Swapping nanobody side chains against a Bacillales post-transcriptional regulator

The target was a post-transcriptional regulator from Bacillales, or possibly one domain of it. The site was a largely helical surface mixing acidic and hydrophobic side chains, with an adjoining loop.

Target sequence: MIEELCISKAKEFRLIGYEYVTGEDIWDCVSEKYKKNGNPALHKVVNDILSLKSTQFMNWMTLSVYKGPPR

Starting nanobody (VHH): EVQLQASGGGFVQPGGSLRLSCAASGYNFSLFSMGWFRQAPGKEREFVSAILALFGGRTYYADSVKGRFTISRDNSKNTVYLQMNSLRAEDTATYYCAPVRRGPNGRWVPVFDYWGQGTQVTVSS

Numbering is sequential along each chain rather than by an antibody scheme. All structures and outcomes came from comparing computed models, and nothing was measured. Each candidate was built on the current lead, meaning the best design up to that point.

The first candidate, p.Arg58Lys, was predicted to be about equivalent to the starting design. In CDR2, arginine had formed a salt bridge with target Glu24, which lysine only grazed. That bridge apparently mattered little, and the starting design stayed.

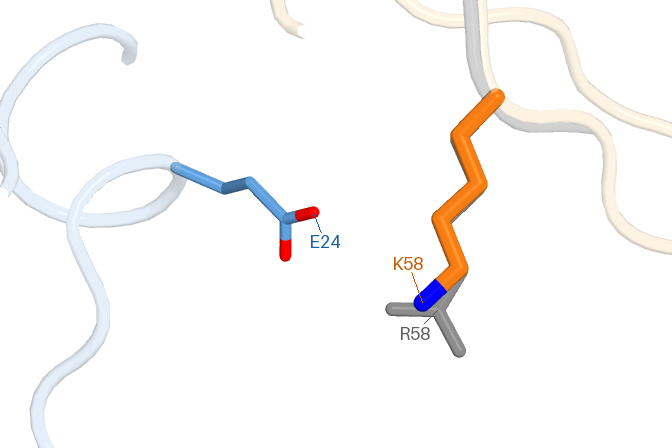
The p.Arg58Lys swap beside target Glu24, with the old side chain gray, the new one orange and the target blue. Each close-up shows one of several predicted models, with close polar atoms joined by dashes; the description keeps to bonds found in a majority of the models.

Predicted affinity following p.Phe32Tyr turned out lower. This CDR1 phenylalanine had rested against target Ser31, Tyr34 and Lys35, whereas tyrosine only brushed the first two. Binder Asn28 also lost its hydrogen bonds to the backbone of target Tyr34 and Lys35. The added hydroxyl may have fitted poorly, and phenylalanine stayed.

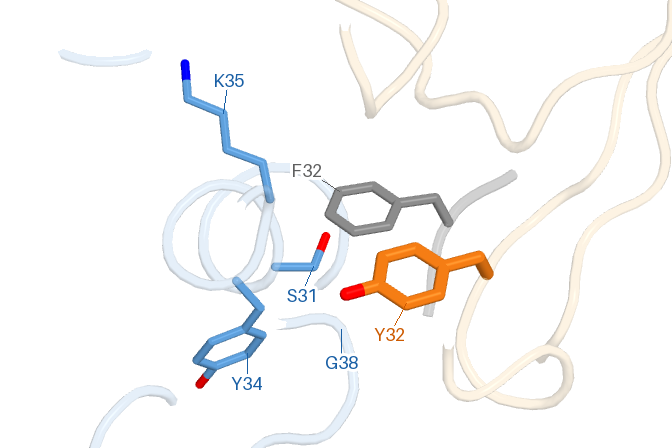
The p.Phe32Tyr swap with target Ser31, Tyr34, Lys35 and Gly38.

When introduced into CDR3, p.Val111Leu improved predicted binding, making this candidate the current lead. Valine had packed against target Lys35, while the longer leucine merely skimmed target Glu32, so the contacts did not explain the gain.

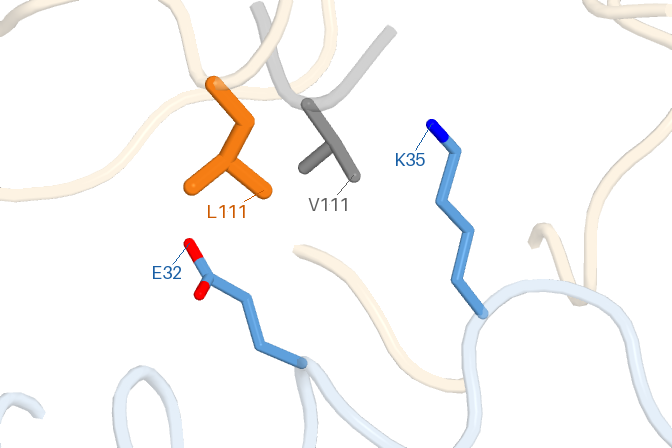
The p.Val111Leu swap with target Glu32 and Lys35.

As far as predicted binding went, combining p.Tyr27Arg, p.Ser33Tyr, p.Val100Pro and p.Gly103Asp was severely detrimental. Binder Tyr27 had leaned on target Lys35, Ser33 and Val100 had grazed target Asp28, and Gly103 had grazed target Met61. The candidate could not be placed reliably and was dropped, with no single swap identifiable as the cause.

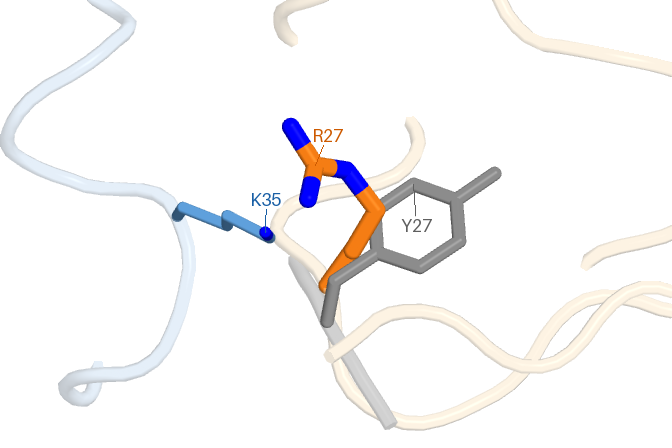
The p.Tyr27Arg swap, overlaid on the earlier pose, with target Lys35.

The sequence containing p.Asn28Thr was predicted to bind more tightly and became the current lead. In CDR1, asparagine had hydrogen-bonded to the backbone of target Tyr34, Lys35 and Asn37. Threonine bonded farther along that loop, to Gly38 and Asn39, through both its hydroxyl and its backbone. Binder Gly26 gained a hydrogen bond to target Asn39, and binder Leu111 settled against target Lys35. The shorter polar side chain seemingly let the loops pair better.

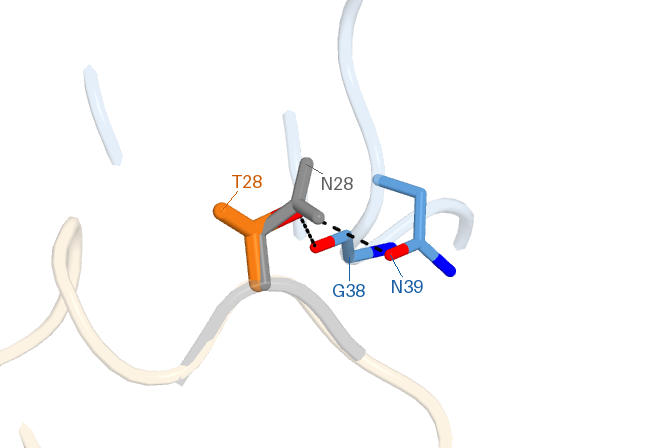
The p.Asn28Thr swap with target Gly38 and Asn39, the old binder overlaid on the new pose.

Against the current lead, p.Leu54Phe was modelled as roughly equivalent and was not kept. The CDR2 leucine had touched target Trp27, and the larger ring also reached target Ile2 and Glu3. Binder Phe32 lost its own contact with that tryptophan, perhaps offsetting the extra packing.

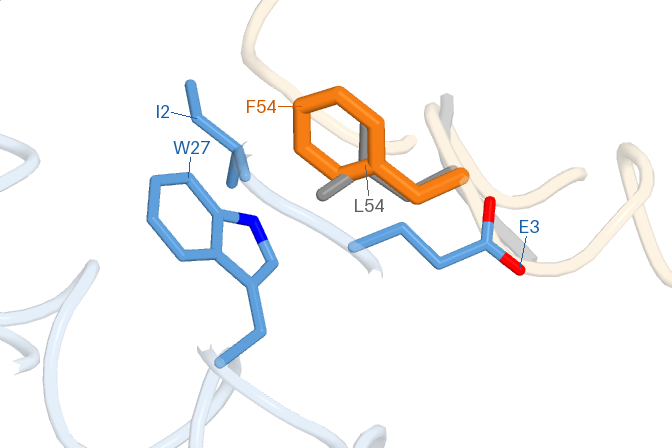
The p.Leu54Phe swap with target Ile2, Glu3 and Trp27.

Computed affinity following p.Leu31Ile was essentially unchanged, so leucine stayed. Both versions of this CDR1 residue hydrogen-bonded to target Trp27 through their backbone, while side-chain packing moved from target Pro40 to that tryptophan. It looked like an even trade between hydrophobic residues of equal size.

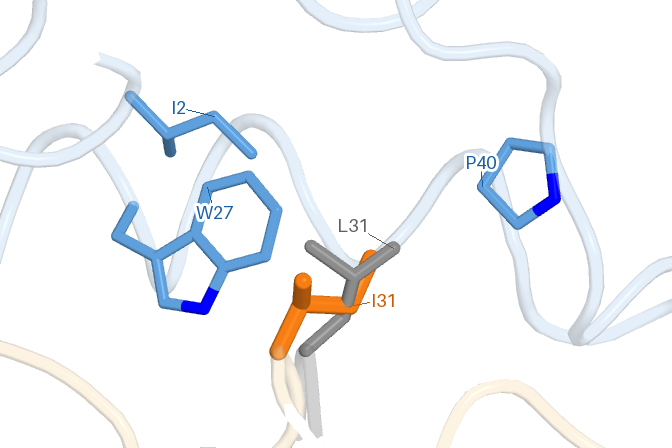
The p.Leu31Ile swap with target Ile2, Trp27 and Pro40.

Introduced together, p.Phe32Leu, p.Gly57Arg, p.Gly103Leu and p.Phe112Gly greatly impaired predicted binding and were discarded. Binder position 32 lost its packing on target Trp27, Ser31, Tyr34 and Gly38, and position 112 largely let go of target Lys35 and Gly38. The new Arg57 found no stable partner, although Leu103 reached target Ser64. Losing both aromatic rings was a plausible cause, but this candidate could not separate the swaps.

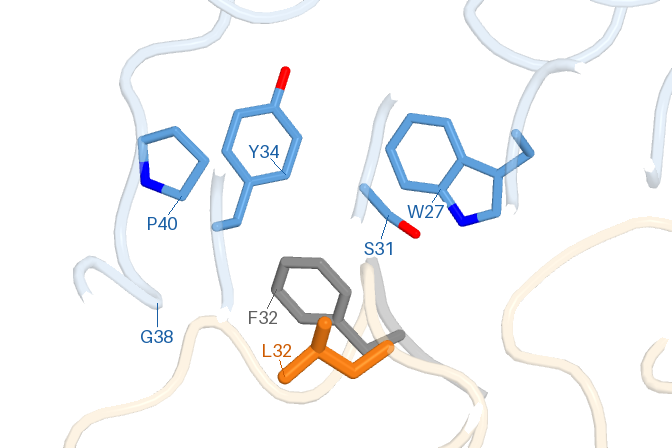
The p.Phe32Leu swap with target Trp27, Ser31, Tyr34 and Gly38.

For predicted binding, the set p.Tyr27Asn, p.Thr28Asn, p.Arg101His and p.Phe112Gln was strongly detrimental and went no further. The pose shifted, with binder Asn28 bonding to the backbone of target Tyr34 and Lys35 in place of threonine's bonds to Gly38 and Asn39. In CDR3, His101 hydrogen-bonded to target Ser64 but lacked arginine's salt bridge to target Glu32, and Gln112 made no lasting contact. Several losses probably added up.

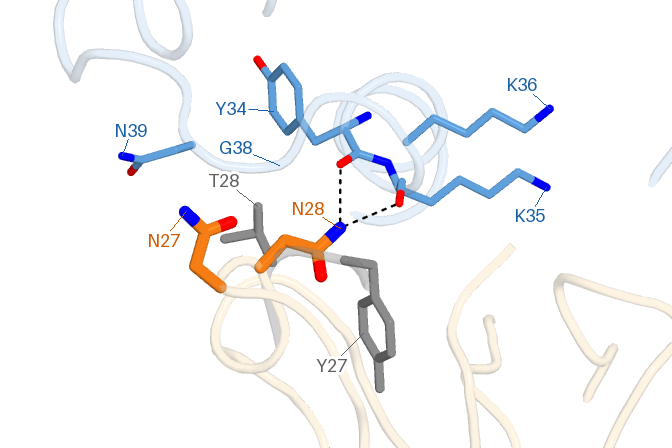
The p.Thr28Asn and p.Tyr27Asn swaps with target Tyr34, Lys35, Gly38 and Asn39, the old binder overlaid on the new pose.

The candidate containing p.Arg102Ala was expected to bind more loosely, so arginine stayed. This CDR3 position kept its backbone hydrogen bond to target Asp28, although binder Phe32 slipped off target Trp27. Removing a positive charge near an acidic surface may have hurt, but the local contacts showed no direct cause.

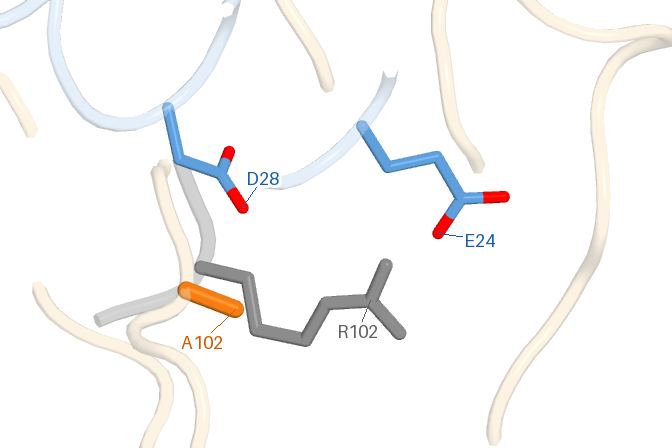
The p.Arg102Ala swap with target Glu24 and Asp28.

Compared with the current lead, a candidate with p.Thr28Asn, p.Leu52Ser, p.Pro104Leu and p.Leu111Ile was predicted to be much weaker and was set aside. The pose shifted, and binder Asn28 returned to its earlier partners, again giving up the bonds to target Gly38 and Asn39. Binder Ser52 still touched target Glu24, Leu104 traded target Trp60 and Ser64 for Met58, and Ile111 left target Lys35. The reversion at position 28 likely contributed, given the earlier single swap there.

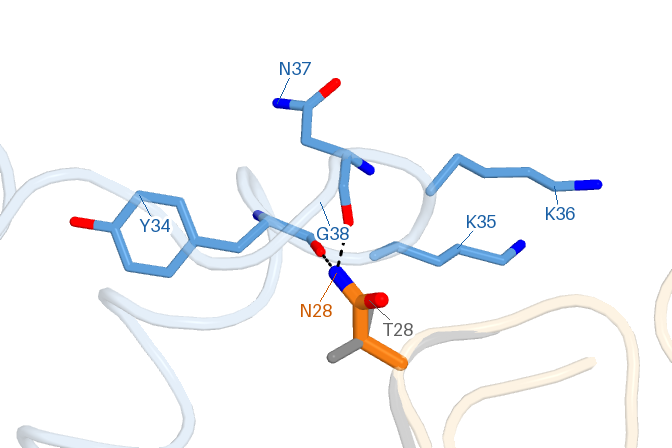
The p.Thr28Asn swap with target Tyr34 through Gly38, the old binder overlaid on the new pose.

Predicted affinity following p.Gly26Asp, p.Leu31Glu, p.Arg102Asn and p.Phe112Asp turned out far lower, and none was kept. These positions had contacted target Asn39, Trp27, Asp28 and Lys35, respectively, but now no trustworthy pose emerged. Adding three acids and removing an arginine plausibly set up repulsion with an already acidic site.

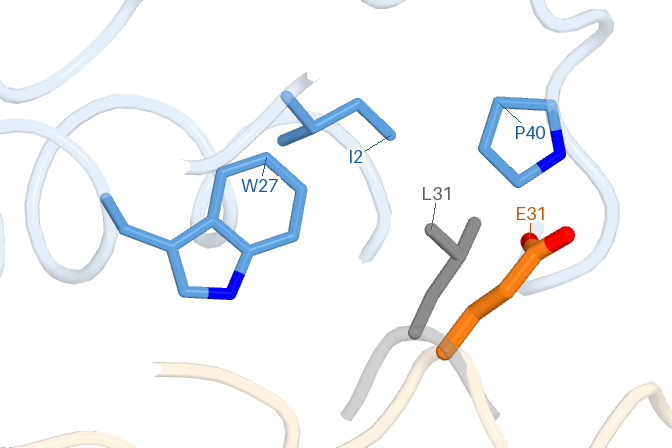
The p.Leu31Glu swap, overlaid on the earlier pose, with target Ile2, Trp27 and Pro40.

When introduced into this binder, p.Leu31Ile, p.Gly103Pro, p.Pro104Gly and p.Phe112Trp impaired modelled binding and were dropped. Binder Ile31 behaved as before, and Pro103 took over packing on target Trp60 and Ser64, but Gly104 kept only a faint touch on target Met61. Binder Trp112 held target Lys35 without Gly38, while binder Leu111 lost that lysine. Poorer CDR3 packing may have been responsible.

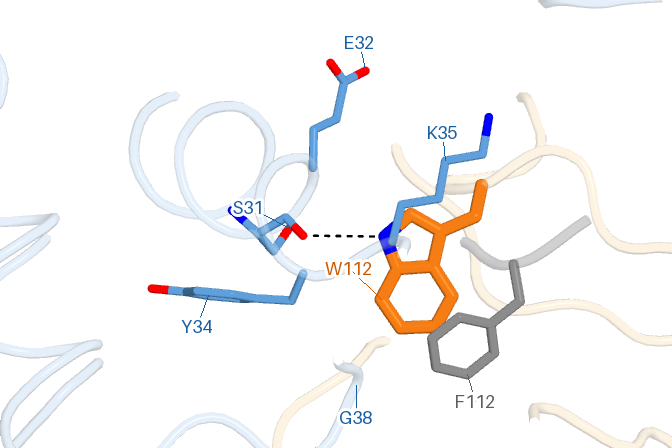
The p.Phe112Trp swap with target Ser31, Glu32, Tyr34, Lys35 and Gly38.

As far as computed binding went, p.Tyr27His was detrimental, so tyrosine stayed in CDR1. Either ring lay against target Gly38, but binder Phe32 lost its packing on target Ser31, suggesting an indirect effect on how the loop sat.

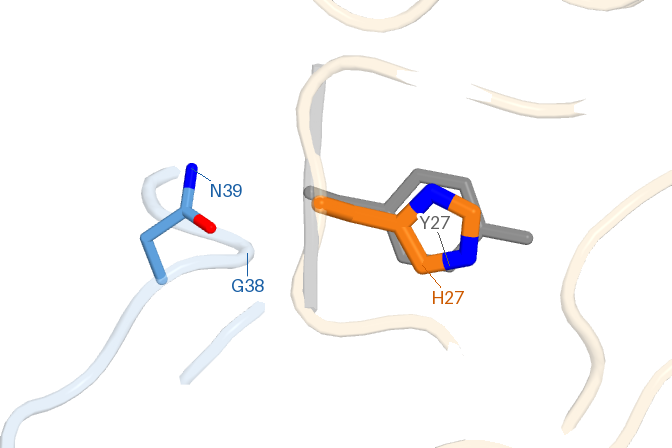
The p.Tyr27His swap with target Gly38 and Asn39.

The sequence containing p.Gly56Asp was predicted to bind about as tightly as the current lead and did not replace it. Glycine and aspartate alike only skimmed target Glu3, so this CDR2 position was probably peripheral enough to tolerate an acid.

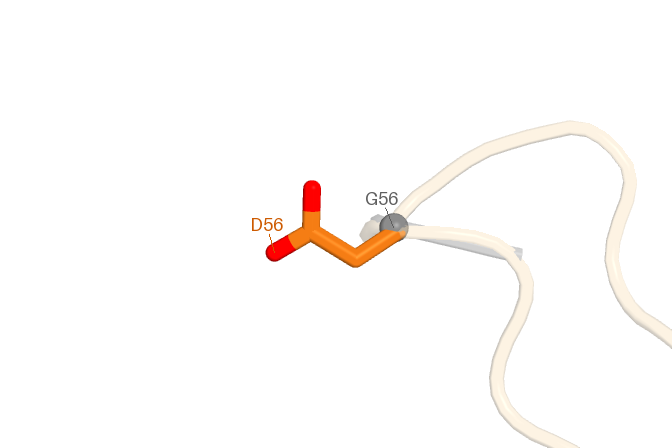
The p.Gly56Asp swap, with no target residue near enough to draw.

Against the current lead, the combination of p.Leu31Trp, p.Ser33Asn, p.Leu52Arg and p.Leu54Phe was predicted to be stronger, and all four were carried forward. Where binder Leu31 had packed on target Pro40, tryptophan spread across target Ile2, Pro40, Leu42 and Val45, keeping the backbone hydrogen bond to target Trp27. Binder Leu52 had simply rested on target Glu24, whereas arginine added salt bridges to target Glu24 and Asp28.

Binder Phe54 again reached target Ile2 and Glu3, Asn33 made only glancing contacts, and binder Tyr60 and Arg102 lost their hydrogen bonds to the target. A broad ring on a hydrophobic patch and a positive charge beside acids both made chemical sense, but neither was tested alone, so the gain belonged to the set.

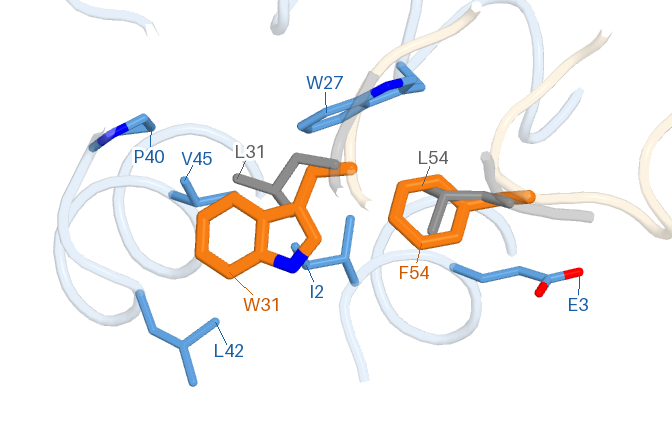
The p.Leu31Trp and p.Leu54Phe swaps with target Ile2, Glu3, Trp27, Pro40, Leu42 and Val45.

Predicted affinity following p.Phe32Leu alone turned out far lower, so phenylalanine stayed. Leucine sustained none of the ring's contacts with target Trp27, Ser31, Tyr34 and Gly38, and binder Gly26 and Thr28 lost their backbone hydrogen bonds to the target loop. Together with the tyrosine result, this suggested that phenylalanine's particular shape helped seat CDR1.

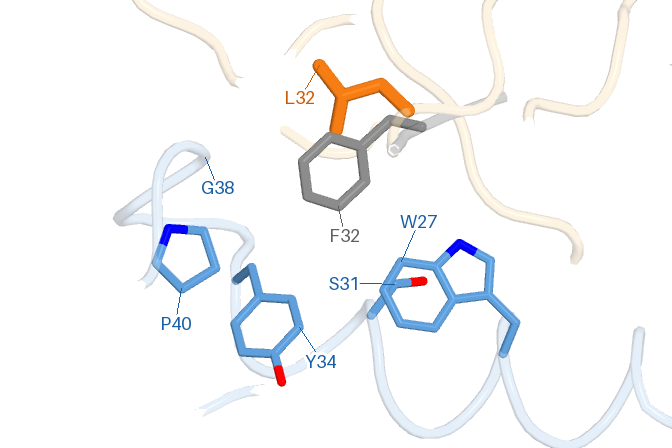
The p.Phe32Leu swap with target Trp27, Ser31, Tyr34, Gly38 and Pro40.

When introduced into the current lead, p.Leu111Tyr sharply impaired predicted binding and was rejected. Leucine had lain against target Lys35, whereas tyrosine packed on and hydrogen-bonded to target Ser31. Meanwhile, binder Phe32 lost target Trp27 and Ser31, binder Arg52 lost its bridge to target Glu24, and binder Arg101 came near the like-charged target Lys35. The bulky ring seemed to gain its bond at the expense of the surrounding interface.

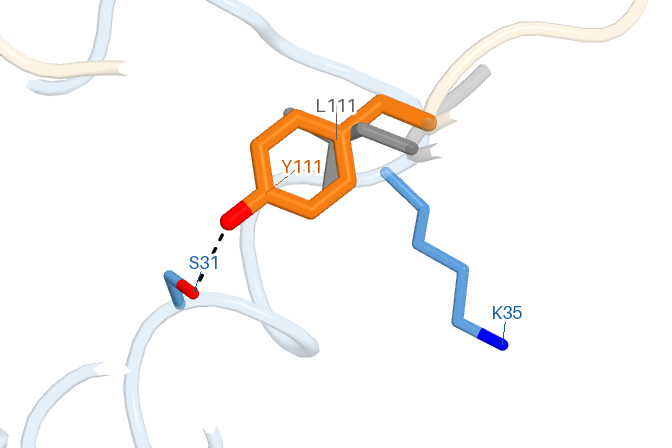
The p.Leu111Tyr swap with target Ser31 and Lys35.

The best design overall carried p.Asn28Thr, p.Leu31Trp, p.Ser33Asn, p.Leu52Arg, p.Leu54Phe and p.Val111Leu. It was predicted to bind far better than the start, with a confidently modelled interface.

Final sequence: EVQLQASGGGFVQPGGSLRLSCAASGYTFSWFNMGWFRQAPGKEREFVSAIRAFFGGRTYYADSVKGRFTISRDNSKNTVYLQMNSLRAEDTATYYCAPVRRGPNGRWVPLFDYWGQGTQVTVSS

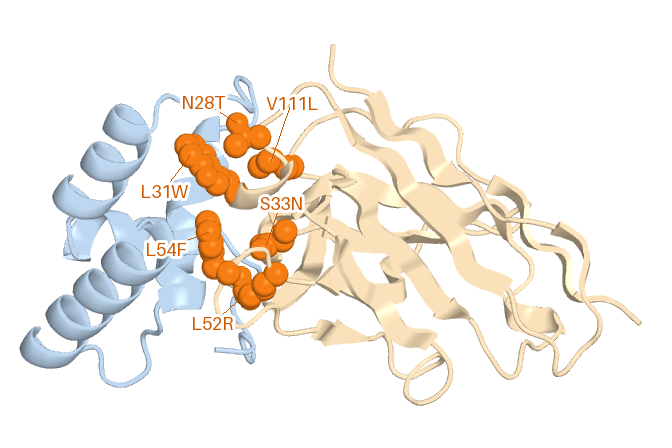
The final complex, with the target pale blue, the binder pale orange and side chains that differ from the start as orange spheres.

In CDR1, the predictions favored Phe32 against the target helix, Thr28 hydrogen-bonding to target Gly38 and Asn39, and tyrosine over histidine at position 27. As part of one set, they favored a large aromatic at binder position 31 for the hydrophobic patch around target Pro40, and arginine at 52 for target Glu24 and Asp28. In CDR3 they favored a medium aliphatic residue, Leu111, beside target Lys35, and keeping Arg102. Binder Phe54, Phe55, Pro104 and Phe112 supplied further packing and Arg101 a salt bridge, though no single swap showed any of them to be necessary. The predictions argued against leucine or tyrosine at binder position 32, tyrosine at 111, returning to asparagine at 28, and loading the contact loops with acids.